Interviewer: The target is a DUF1858 domain-containing protein from Magnetococcales, possibly a single domain of it: MSDKPKQKSVSQLMEAYPGLEEALAKRGIECASCLASQVDTLGDVVRMYNIDAAGLLQEVEGLSAEEAGLPG

The starting antibody Fv is: VH: QVQLVQSGAEVKKPGASVKLSCKASGFTKTLPTDSWVRQAPGQGLEWMGEILPATGSTNYAQKFQGRVTITADTSTSTAYMELSSLRSEDTAVYYCARIEETLAEILYNPKPGYFASWGQGTLVTVSS VL: DIQMTQSPSSLSASVGDKVTITCHASQGIDNDLAWYQQKPGKAPKPLIYAASNLESGVPSRFSGGGSGADYTLTISSLQPEDFATYYCQQNWDDPVTFGQGTKVEIK

The two are predicted to dock like this:
Amino acid sequence: MSDKPKQKSVSQLMEAYPGLEEALAKRGIECASCLASQVDTLGDVVRMYNIDAAGLLQEVEGLSAEEAGLPG
Amino acid sequence: QVQLVQSGAEVKKPGASVKLSCKASGFTKTLPTDSWVRQAPGQGLEWMGEILPATGSTNYAQKFQGRVTITADTSTSTAYMELSSLRSEDTAVYYCARIEETLAEILYNPKPGYFASWGQGTLVTVSS
Amino acid sequence: DIQMTQSPSSLSASVGDKVTITCHASQGIDNDLAWYQQKPGKAPKPLIYAASNLESGVPSRFSGGGSGADYTLTISSLQPEDFATYYCQQNWDDPVTFGQGTKVEIK
């Protein structure tokens, strides 16, 4: 069983947040590489590619990290 | 603050179908998941299923698989639940309930949420 | 399915009493546990999420605890407005399930 059985996949999140696919592509992570099946969750992608989570969030939602309640 | 407003009470005969609505209003910067939860008279709460409105993805409790259909119309911020082949034991108050997740929560703390918002409930009475 | 069993099914207590309600899950649920208050004719209202976090606007006399498969809801000093039925709920695995409820009556 998965350690977190009720998590949304990166594919589901890209469908829900169209800007997420573009933001990941800017960082070299293509939607087509979802076919590689390397990463199941957005947290995994962020960790694997050492992505600035606050910056990603700002690009996708249009909010500063402070407005979203994230540590800066 | 999200508010959920449901359609009015329904009286149905056995074998009929019912379709209930749940309209969300208010500010949200979240990825909602909308559920339907029912409560028979004098009984506890029973989860029926959910929809992720952004994708249309659904998940139903096995007990209701084949009888329940949950849909969403994002242009009107409205979720729907249709229950077919009604029987007297389907008499209950039907609630819509919403889990709110932010992208920040998904990134930093990816545990499933809780039902932060509930509609007022819709009584469905099934009697011959 | 994860079964949620609450104890007791009902209780009577006086204003000012400390009340503790327990919730047992049929497997570990890693603090994916919420508590709801429901008054007659009303929708459930969230009290506690993630086992121990107090929902905004909920009085500080309410607290949640526990871990693994066993959780508690505590009301430190029962007030007249706390007459209600309380439900626990897990969201660790599908389907979402609720405890059978605990009815709190004030003597």
């Amino acid at each position: 069983m998965s350690d977190k059985p009720k998590q949304k996949s990166v594919s589901q999140l890209m469908e829900a947040y169209p800007g997420l696919e573009e933001a990941l592509a800017k960082r070299g992570i293509e939607c087509a590489s979802c076919l590689a099946s390397q990463v199941d969750t957005l947290g995994d992608v962020v960790r694997m590619y050492n992505i600035d989570a606050a910056g990603l969030l700002q690009e996708v939602e249009g909010l500063s990290a402070e407005e979203a309640g994230l540590p800066g | 603050q999200v508010q959920l407003v449901q359609s009015g009470a329904e009286v149905k005969k056995p074998g009929a179908s019912v379709k209930l609505s749940c309209k969300a209003s208010g500010f949200t910067k979240t990825l909602p998941t909308d559920s339907w939860v029912r409560q028979a008279p004098g009984q506890g709460l029973e989860w029926m299923g959910e929809i992720l409105p952004a994708t249309g993805s659904t998940n139903y409790a096995q007990k209701f698989q084949g009888r329940v259909t949950i849909t969403a119309d994002t242009s009107t911020s409205t979720a729907y639940m249709e229950l077919s082949s009604l029987r007297s034991e389907d008499t209950a108050v039907y609630y819509c309930a919403r889990i709110e997740e932010t992208l920040a929560e998904i990134l930093y703390n990816p545990k499933p949420g809780y039902f932060a918002s509930w509609g007022q409930g819709t009584l469905v009475t099934v009697s011959s | 399915d994860i079964q949620m069993t609450q104890s007791p099914s009902s209780l009577s207590a006086s204003v000012g009493d400390k009340v503790t309600i327990t919730c047992h899950a049929s497997q570990g649920i890693d603090n994916d546990l919420a508590w709801y208050q429901q008054k007659p004719g009303k929708a459930p209202k969230p009290l506690i999420y993630a086992a121990s976090n107090l929902e905004s606007g909920v009085p500080s006399r309410f607290s949640g605890g526990g871990s693994g498969a066993d959780y508690t809801l505590t009301i430190s000093s029962l007030q007249p407005e706390d007459f209600a039925t309380y439900y626990c709920q897990q969201n660790w695995d599908d389907p979402v399930t609720f405890g059978q409820g605990t009815k709190v009556e004030i003597k």

Where do they meet?

Designer: H: and L: mark the heavy and light chains, each numbered sequentially; target residues have no prefix. CDR-H3 lays H:L103, H:I106 and H:L107 against a hydrophobic helical surface including L13, L42, V46 and L57. On the target's N-terminal loop, H:E101 pairs with K8, while L:N91 and L:D94 hold K6. Every structure and outcome here is computed, not measured.

Interviewer: I need a binder at least as good as the starting one. Does H:T55V with H:E105Q and H:P110K clear that bar?

Designer: Yes, it is predicted to surpass it, and becomes the incumbent. In CDR-H2, valine replaces a hydroxyl with a methyl and reaches Q12 as well as E15. H:Q105 grazes the target's C-terminal tail, and H:K110 has no steady partner. New salt bridges join H:E50 to K6 and L:D32 to K4. No single substitution can take the credit.

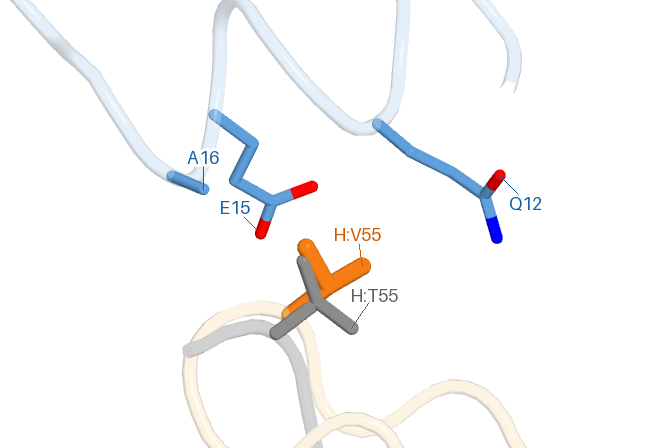
H:T55V beside Q12, E15 and A16, with the old side chain gray, the new one orange and target residues blue. The close-ups each come from a single predicted structure, whose polar contacts are dashed; the text counts only contacts that most of the models share.

Interviewer: Is H:E101H with H:N109D and L:D94S expected to keep, gain or lose binding?

Designer: Likely to lose a great deal, with no reliable pose. The acids that paired with K8 and K6 both go, which plausibly matters more than altering H:N109's hydrogen bond to S2.

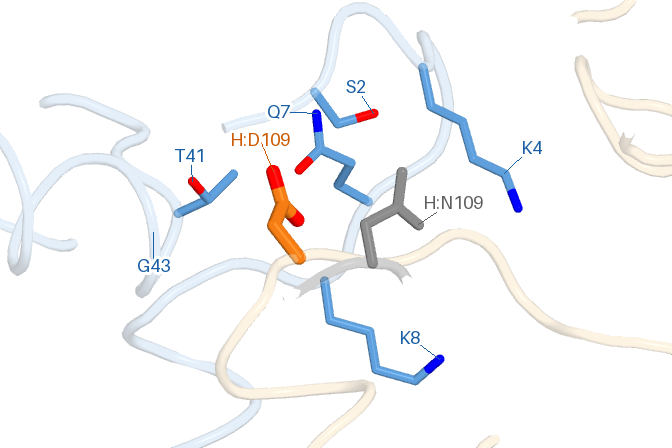
H:N109D laid onto the earlier pose, near S2, K4, Q7 and K8.

Interviewer: How's binding affected by H:L31M, H:G113N and L:N91F?

Designer: Very negatively, in the prediction. Methionine in CDR-H1 adds contact with Q12 and L13, and H:N113 skims K4. But phenylalanine only rests against K6, and the hydrogen bonds L:N91 made to K4 and K6 disappear.

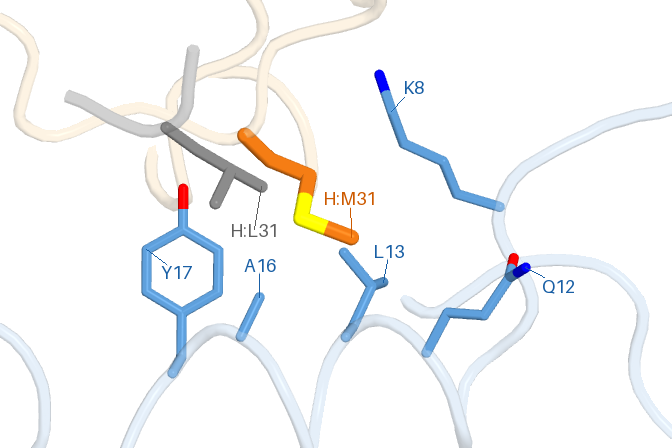
H:L31M among K8, Q12, L13, A16 and Y17.

Interviewer: Does L:N91R alone hold up against the incumbent?

Designer: No, it is predicted to fall far short, and the docking becomes uncertain. A long cation replaces a small amide beside K6, so repulsion or crowding may be responsible.

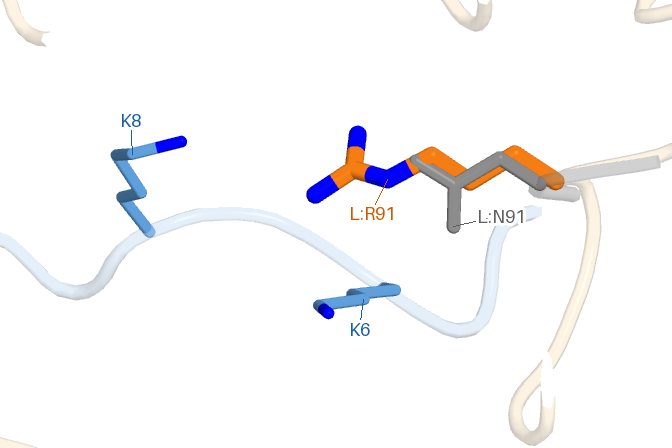
L:N91R near K6 and K8.

Interviewer: Should H:V55N, H:E101P and L:N91Y keep, gain or lose binding?

Designer: A heavy loss is expected, without a dependable pose. Proline cannot form the K8 salt bridge, tyrosine puts a bulky ring by K6, and asparagine replaces the valine packed against Q12 and E15. Any could contribute.

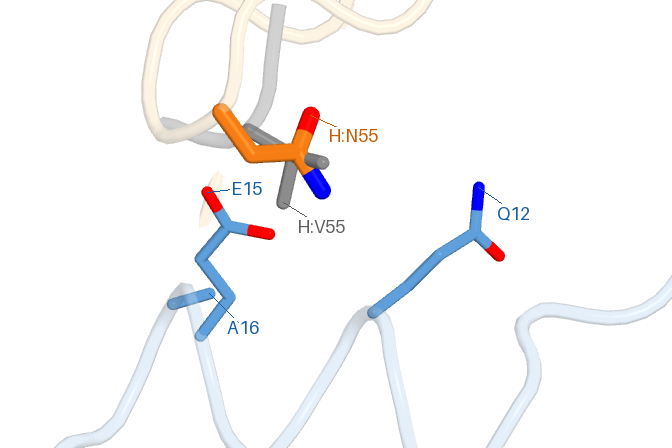
H:V55N laid onto the earlier pose, beside Q12, E15 and A16.

Interviewer: What do H:K29R, H:L31W and H:L107I do?

Designer: They sharply reduce predicted binding. Arginine only brushes the target, while tryptophan adds Q12 and L13. Isoleucine, branching nearer the backbone, loses A53, and H:Y108 leaves L57. Extra contact at H:31 evidently doesn't guarantee a better fit.

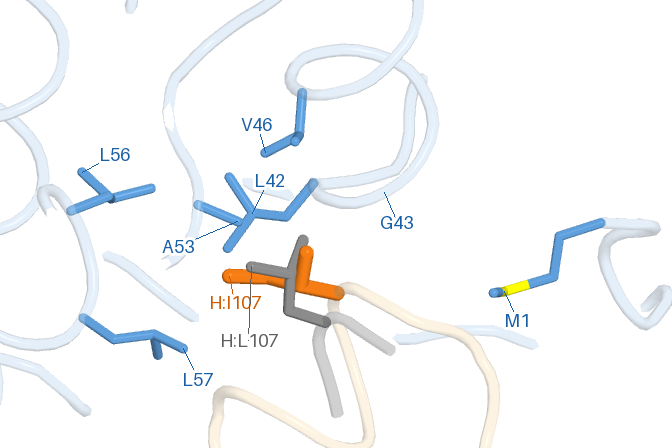
H:L107I among L42, V46, A53 and L57.

Interviewer: Does H:L52M with H:L107Q and L:N91Q clear the bar?

Designer: No, it is predicted to fall short. Methionine adds Q12 to its K8 contact. H:Q107 hydrogen-bonds to the G43 backbone but gives up V46 and A53, suggesting a poor trade on a greasy surface. L:Q91, one carbon longer than asparagine, loses both hydrogen bonds.

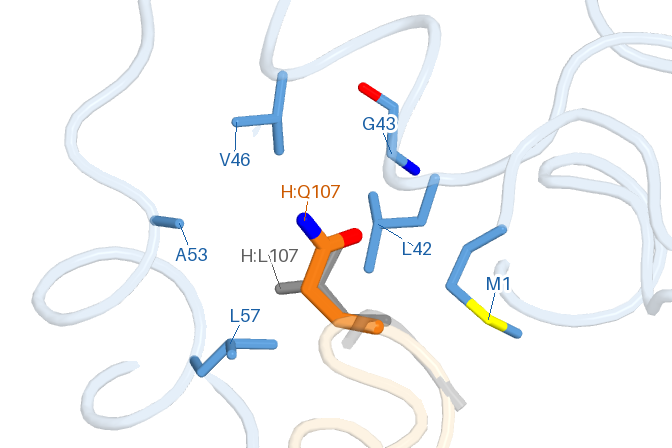
H:L107Q near L42, G43, V46, A53 and L57.

Interviewer: Is L:Y49E expected to keep, gain or lose binding?

Designer: Likely to lose it. This framework tyrosine just grazes P71, and glutamate finds no steady partner. So small a contact hardly explains the result.

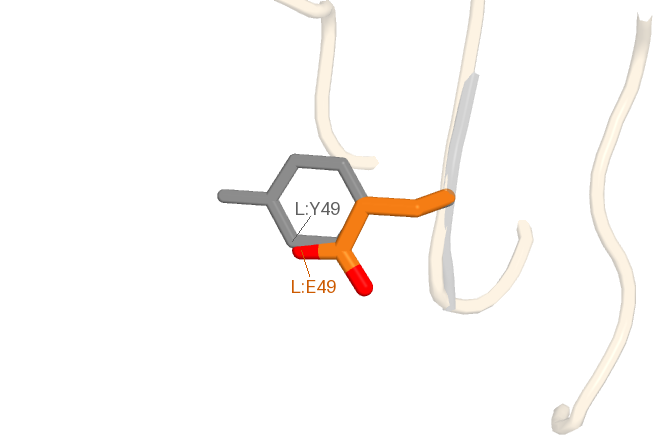
L:Y49E, with the old binder laid onto the new pose and no target residue close enough to draw.

Interviewer: How's binding affected by H:S57T, H:L103K and L:D32W?

Designer: Very negatively, with no trustworthy pose predicted. Lysine brings charge to where leucine nestled among L13, Y17, L42, L57 and V60, and tryptophan removes the K4 salt bridge. Both look costly. Threonine keeps a hydroxyl, but whether it still bonds to Q12 is unknown.

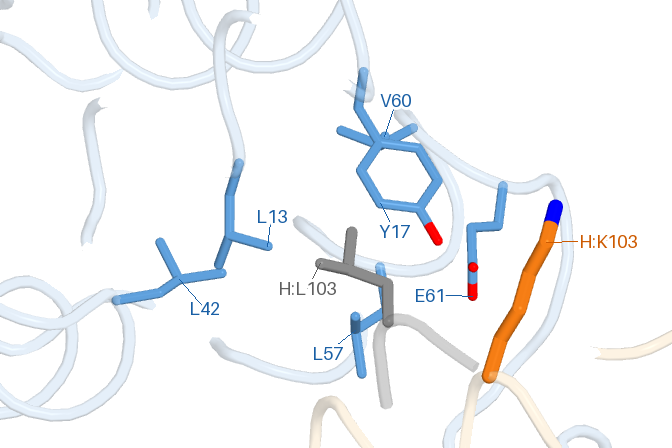
H:L103K laid onto the earlier pose, among L13, Y17, L42, L57 and V60.

Interviewer: Is the H:P112Q variant at least as good as the incumbent?

Designer: Yes, it is predicted to be better, and takes over. Neither residue steadily touches the target, so contacts don't explain the gain. Removing proline may let CDR-H3 settle differently.

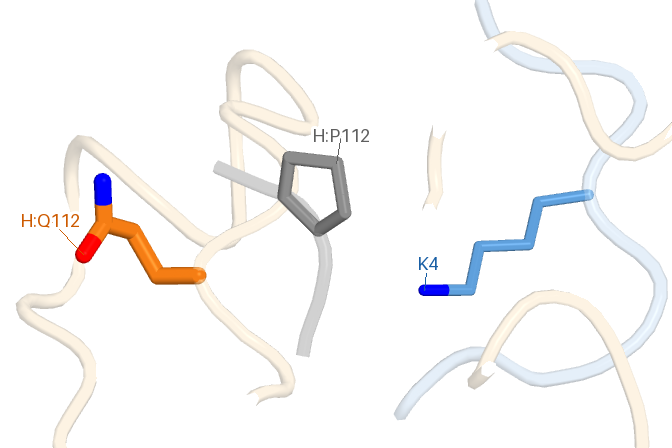
H:P112Q with K4 nearby.

Interviewer: On this new background, would L:N91R keep, gain or lose binding?

Designer: Likely to lose a lot. Arginine sits close to the like charge of K6, asparagine's hydrogen bonds vanish, and L:D32 loses its K4 salt bridge. That supports repulsion as one cause.

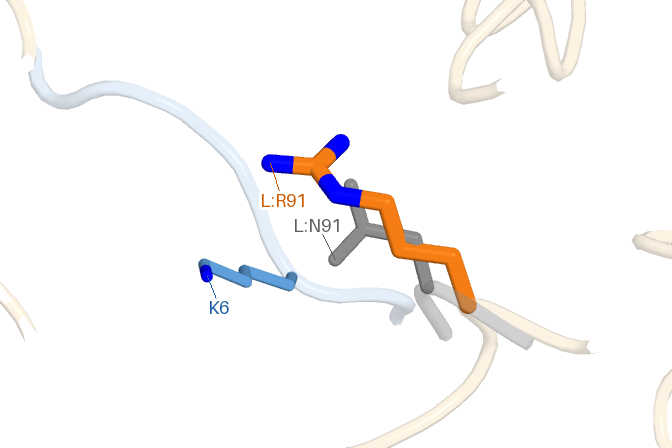
L:N91R beside K6.

Interviewer: How does binding respond to H:N109G, H:A116P and L:D94N?

Designer: Positively, by prediction, so all three carry forward. L:N94 trades the K6 salt bridge for a hydrogen bond, glycine gives up the bond to S2, and H:P116 has no steady target contact. Meanwhile H:K29 and H:T102 gain packing against L63, and H:T102 bonds to the A68 backbone. A reshaped CDR-H3 could be the reason.

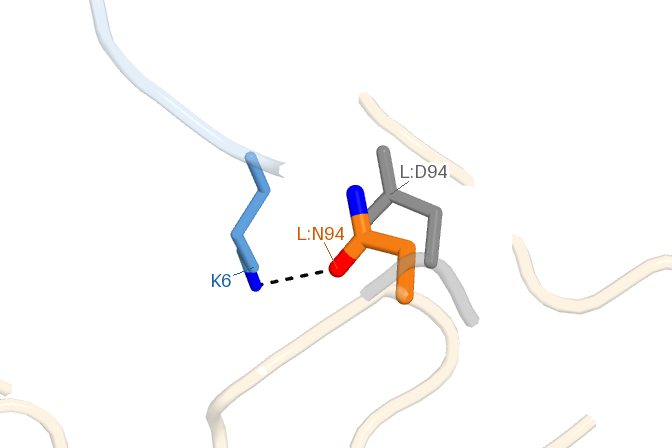
L:D94N beside K6.

Interviewer: Does H:T102S clear the bar?

Designer: No, it is predicted to fall far below it. Serine lacks only a methyl, yet the L63 and A68 packing and the A68 hydrogen bond all go. H:K29, H:Q105 and H:K110 also lose contacts with L63, G69 and L70, respectively. That methyl appears to help anchor the target's tail.

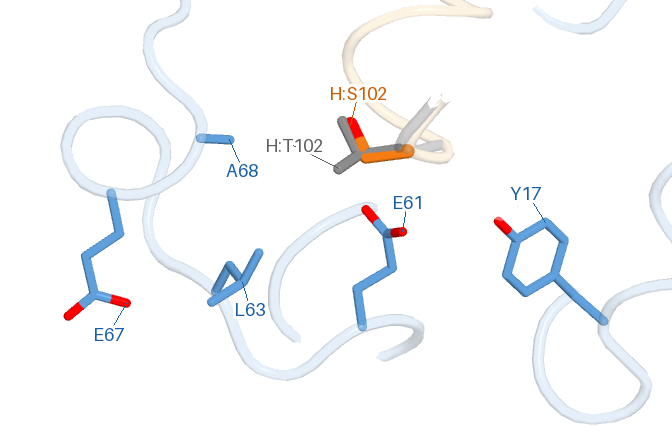
H:T102S near Y17, E61, L63 and A68.

Interviewer: Should H:L31F, H:A104V and H:Y108E keep, gain or lose binding?

Designer: A large loss is likely, and no convincing pose emerges. Glutamate replaces a ring lying on A53, L57 and L70, a poor setting for charge. Valine may crowd L57 and L70, and phenylalanine may crowd A16 and Y17.

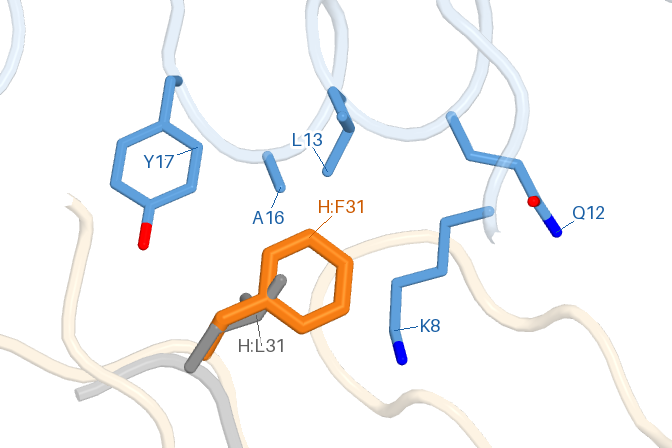
H:L31F laid onto the earlier pose, near K8, A16 and Y17.

Interviewer: How's binding affected by H:V55T, H:Q105S and L:N94D?

Designer: Very negatively, according to the prediction. Two are reversions: threonine loses Q12, and aspartate restores the K6 salt bridge. Serine seems too short for glutamine's hydrogen bonds to the A68 and G69 backbone. The regained ion pair doesn't rescue the combination.

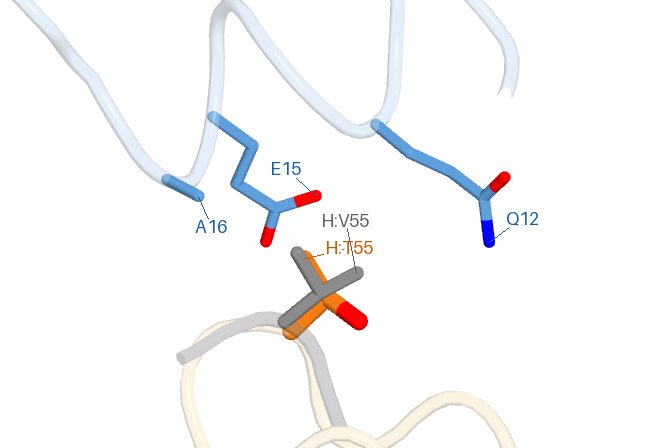
H:V55T beside Q12, E15 and A16.

Interviewer: Does H:L103F with H:L107F and L:N91R match the incumbent?

Designer: No, it is predicted to be much worse, with its placement unresolved. The rings might overfill the leucines' hydrophobic sites, but L:N91R is damaging by itself, so they can't be judged separately.

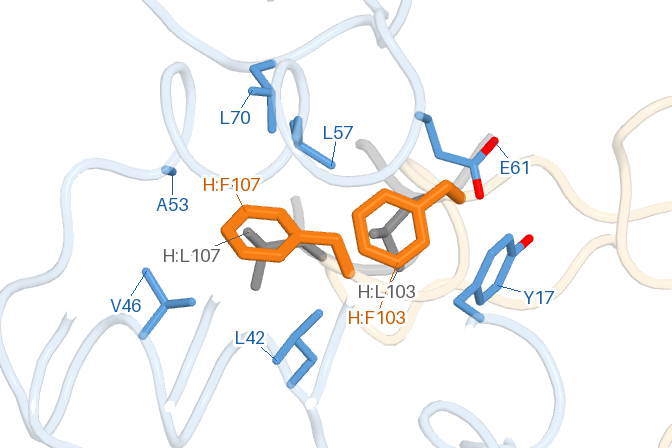
H:L103F and H:L107F near Y17, L42, V46, A53 and L57.

Interviewer: Would H:S57T, H:L103S and H:I106L keep, gain or lose binding?

Designer: Likely to lose badly, with no credible pose. Small, polar serine probably leaves H:L103's hydrophobic site unfilled. The other substitutions are milder, though they alter residues contacting Q12 and L13.

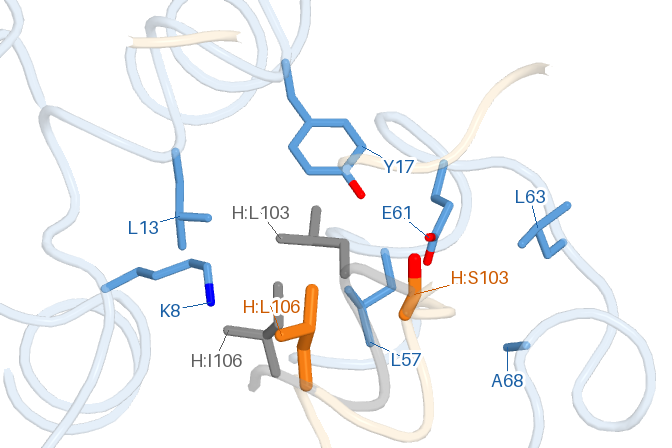
H:L103S and H:I106L laid onto the earlier pose, near L13, Y17 and L57.

Interviewer: What happens with H:G109Y, L:W92Y and L:V96D?

Designer: Predicted binding drops steeply. H:Y109 reaches Q7, and L:D96 and L:D30 gain salt bridges to K6 and K4. However, the smaller L:Y92 loses D3, H:K29 leaves L63, and H:T102 releases L63 and A68. Those losses seem to outweigh the new ion pairs.

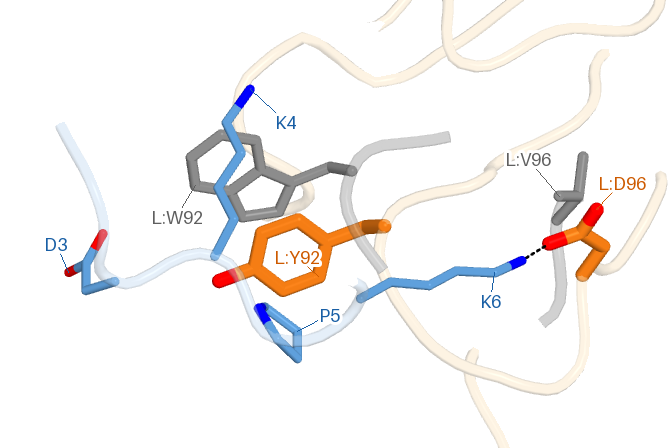
L:W92Y and L:V96D beside D3, K4, P5 and K6.

Interviewer: Which design is best overall?

Designer: The incumbent from round twelve, carrying H:T55V, H:E105Q, H:N109G, H:P110K, H:P112Q, H:A116P and L:D94N. It is predicted to bind far better than the start, with a confidently modelled interface: VH: QVQLVQSGAEVKKPGASVKLSCKASGFTKTLPTDSWVRQAPGQGLEWMGEILPAVGSTNYAQKFQGRVTITADTSTSTAYMELSSLRSEDTAVYYCARIEETLAQILYGKKQGYFPSWGQGTLVTVSS VL: DIQMTQSPSSLSASVGDKVTITCHASQGIDNDLAWYQQKPGKAPKPLIYAASNLESGVPSRFSGGGSGADYTLTISSLQPEDFATYYCQQNWDNPVTFGQGTKVEIK

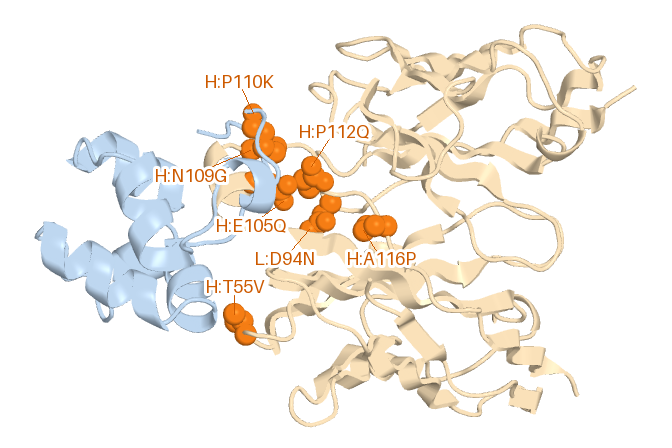
The final complex, with the target pale blue, the binder pale orange and side chains differing from the start as orange spheres.

Interviewer: What does this target want from a binder?

Designer: The predictions favor leucines at H:103 and H:107 and tyrosine at H:108 on the hydrophobic helices, with leucine at H:31 against A16 and Y17 and valine at H:55 against Q12 and E15. For the C-terminal tail, they favor threonine at H:102 and glutamine at H:105, both bonding to its backbone. The N-terminal lysines are met by acids at H:50, H:101 and L:32 and asparagines at L:91 and L:94, with tryptophan at L:92 covering D3 to P5.

They disfavor arginine at L:91 and serine at H:102, each tested alone. Evidence from combined substitutions also argues against polar or charged side chains on the hydrophobic surface, larger ones at H:31 or L:91, and extra salt bridges that come at the cost of holding the tail.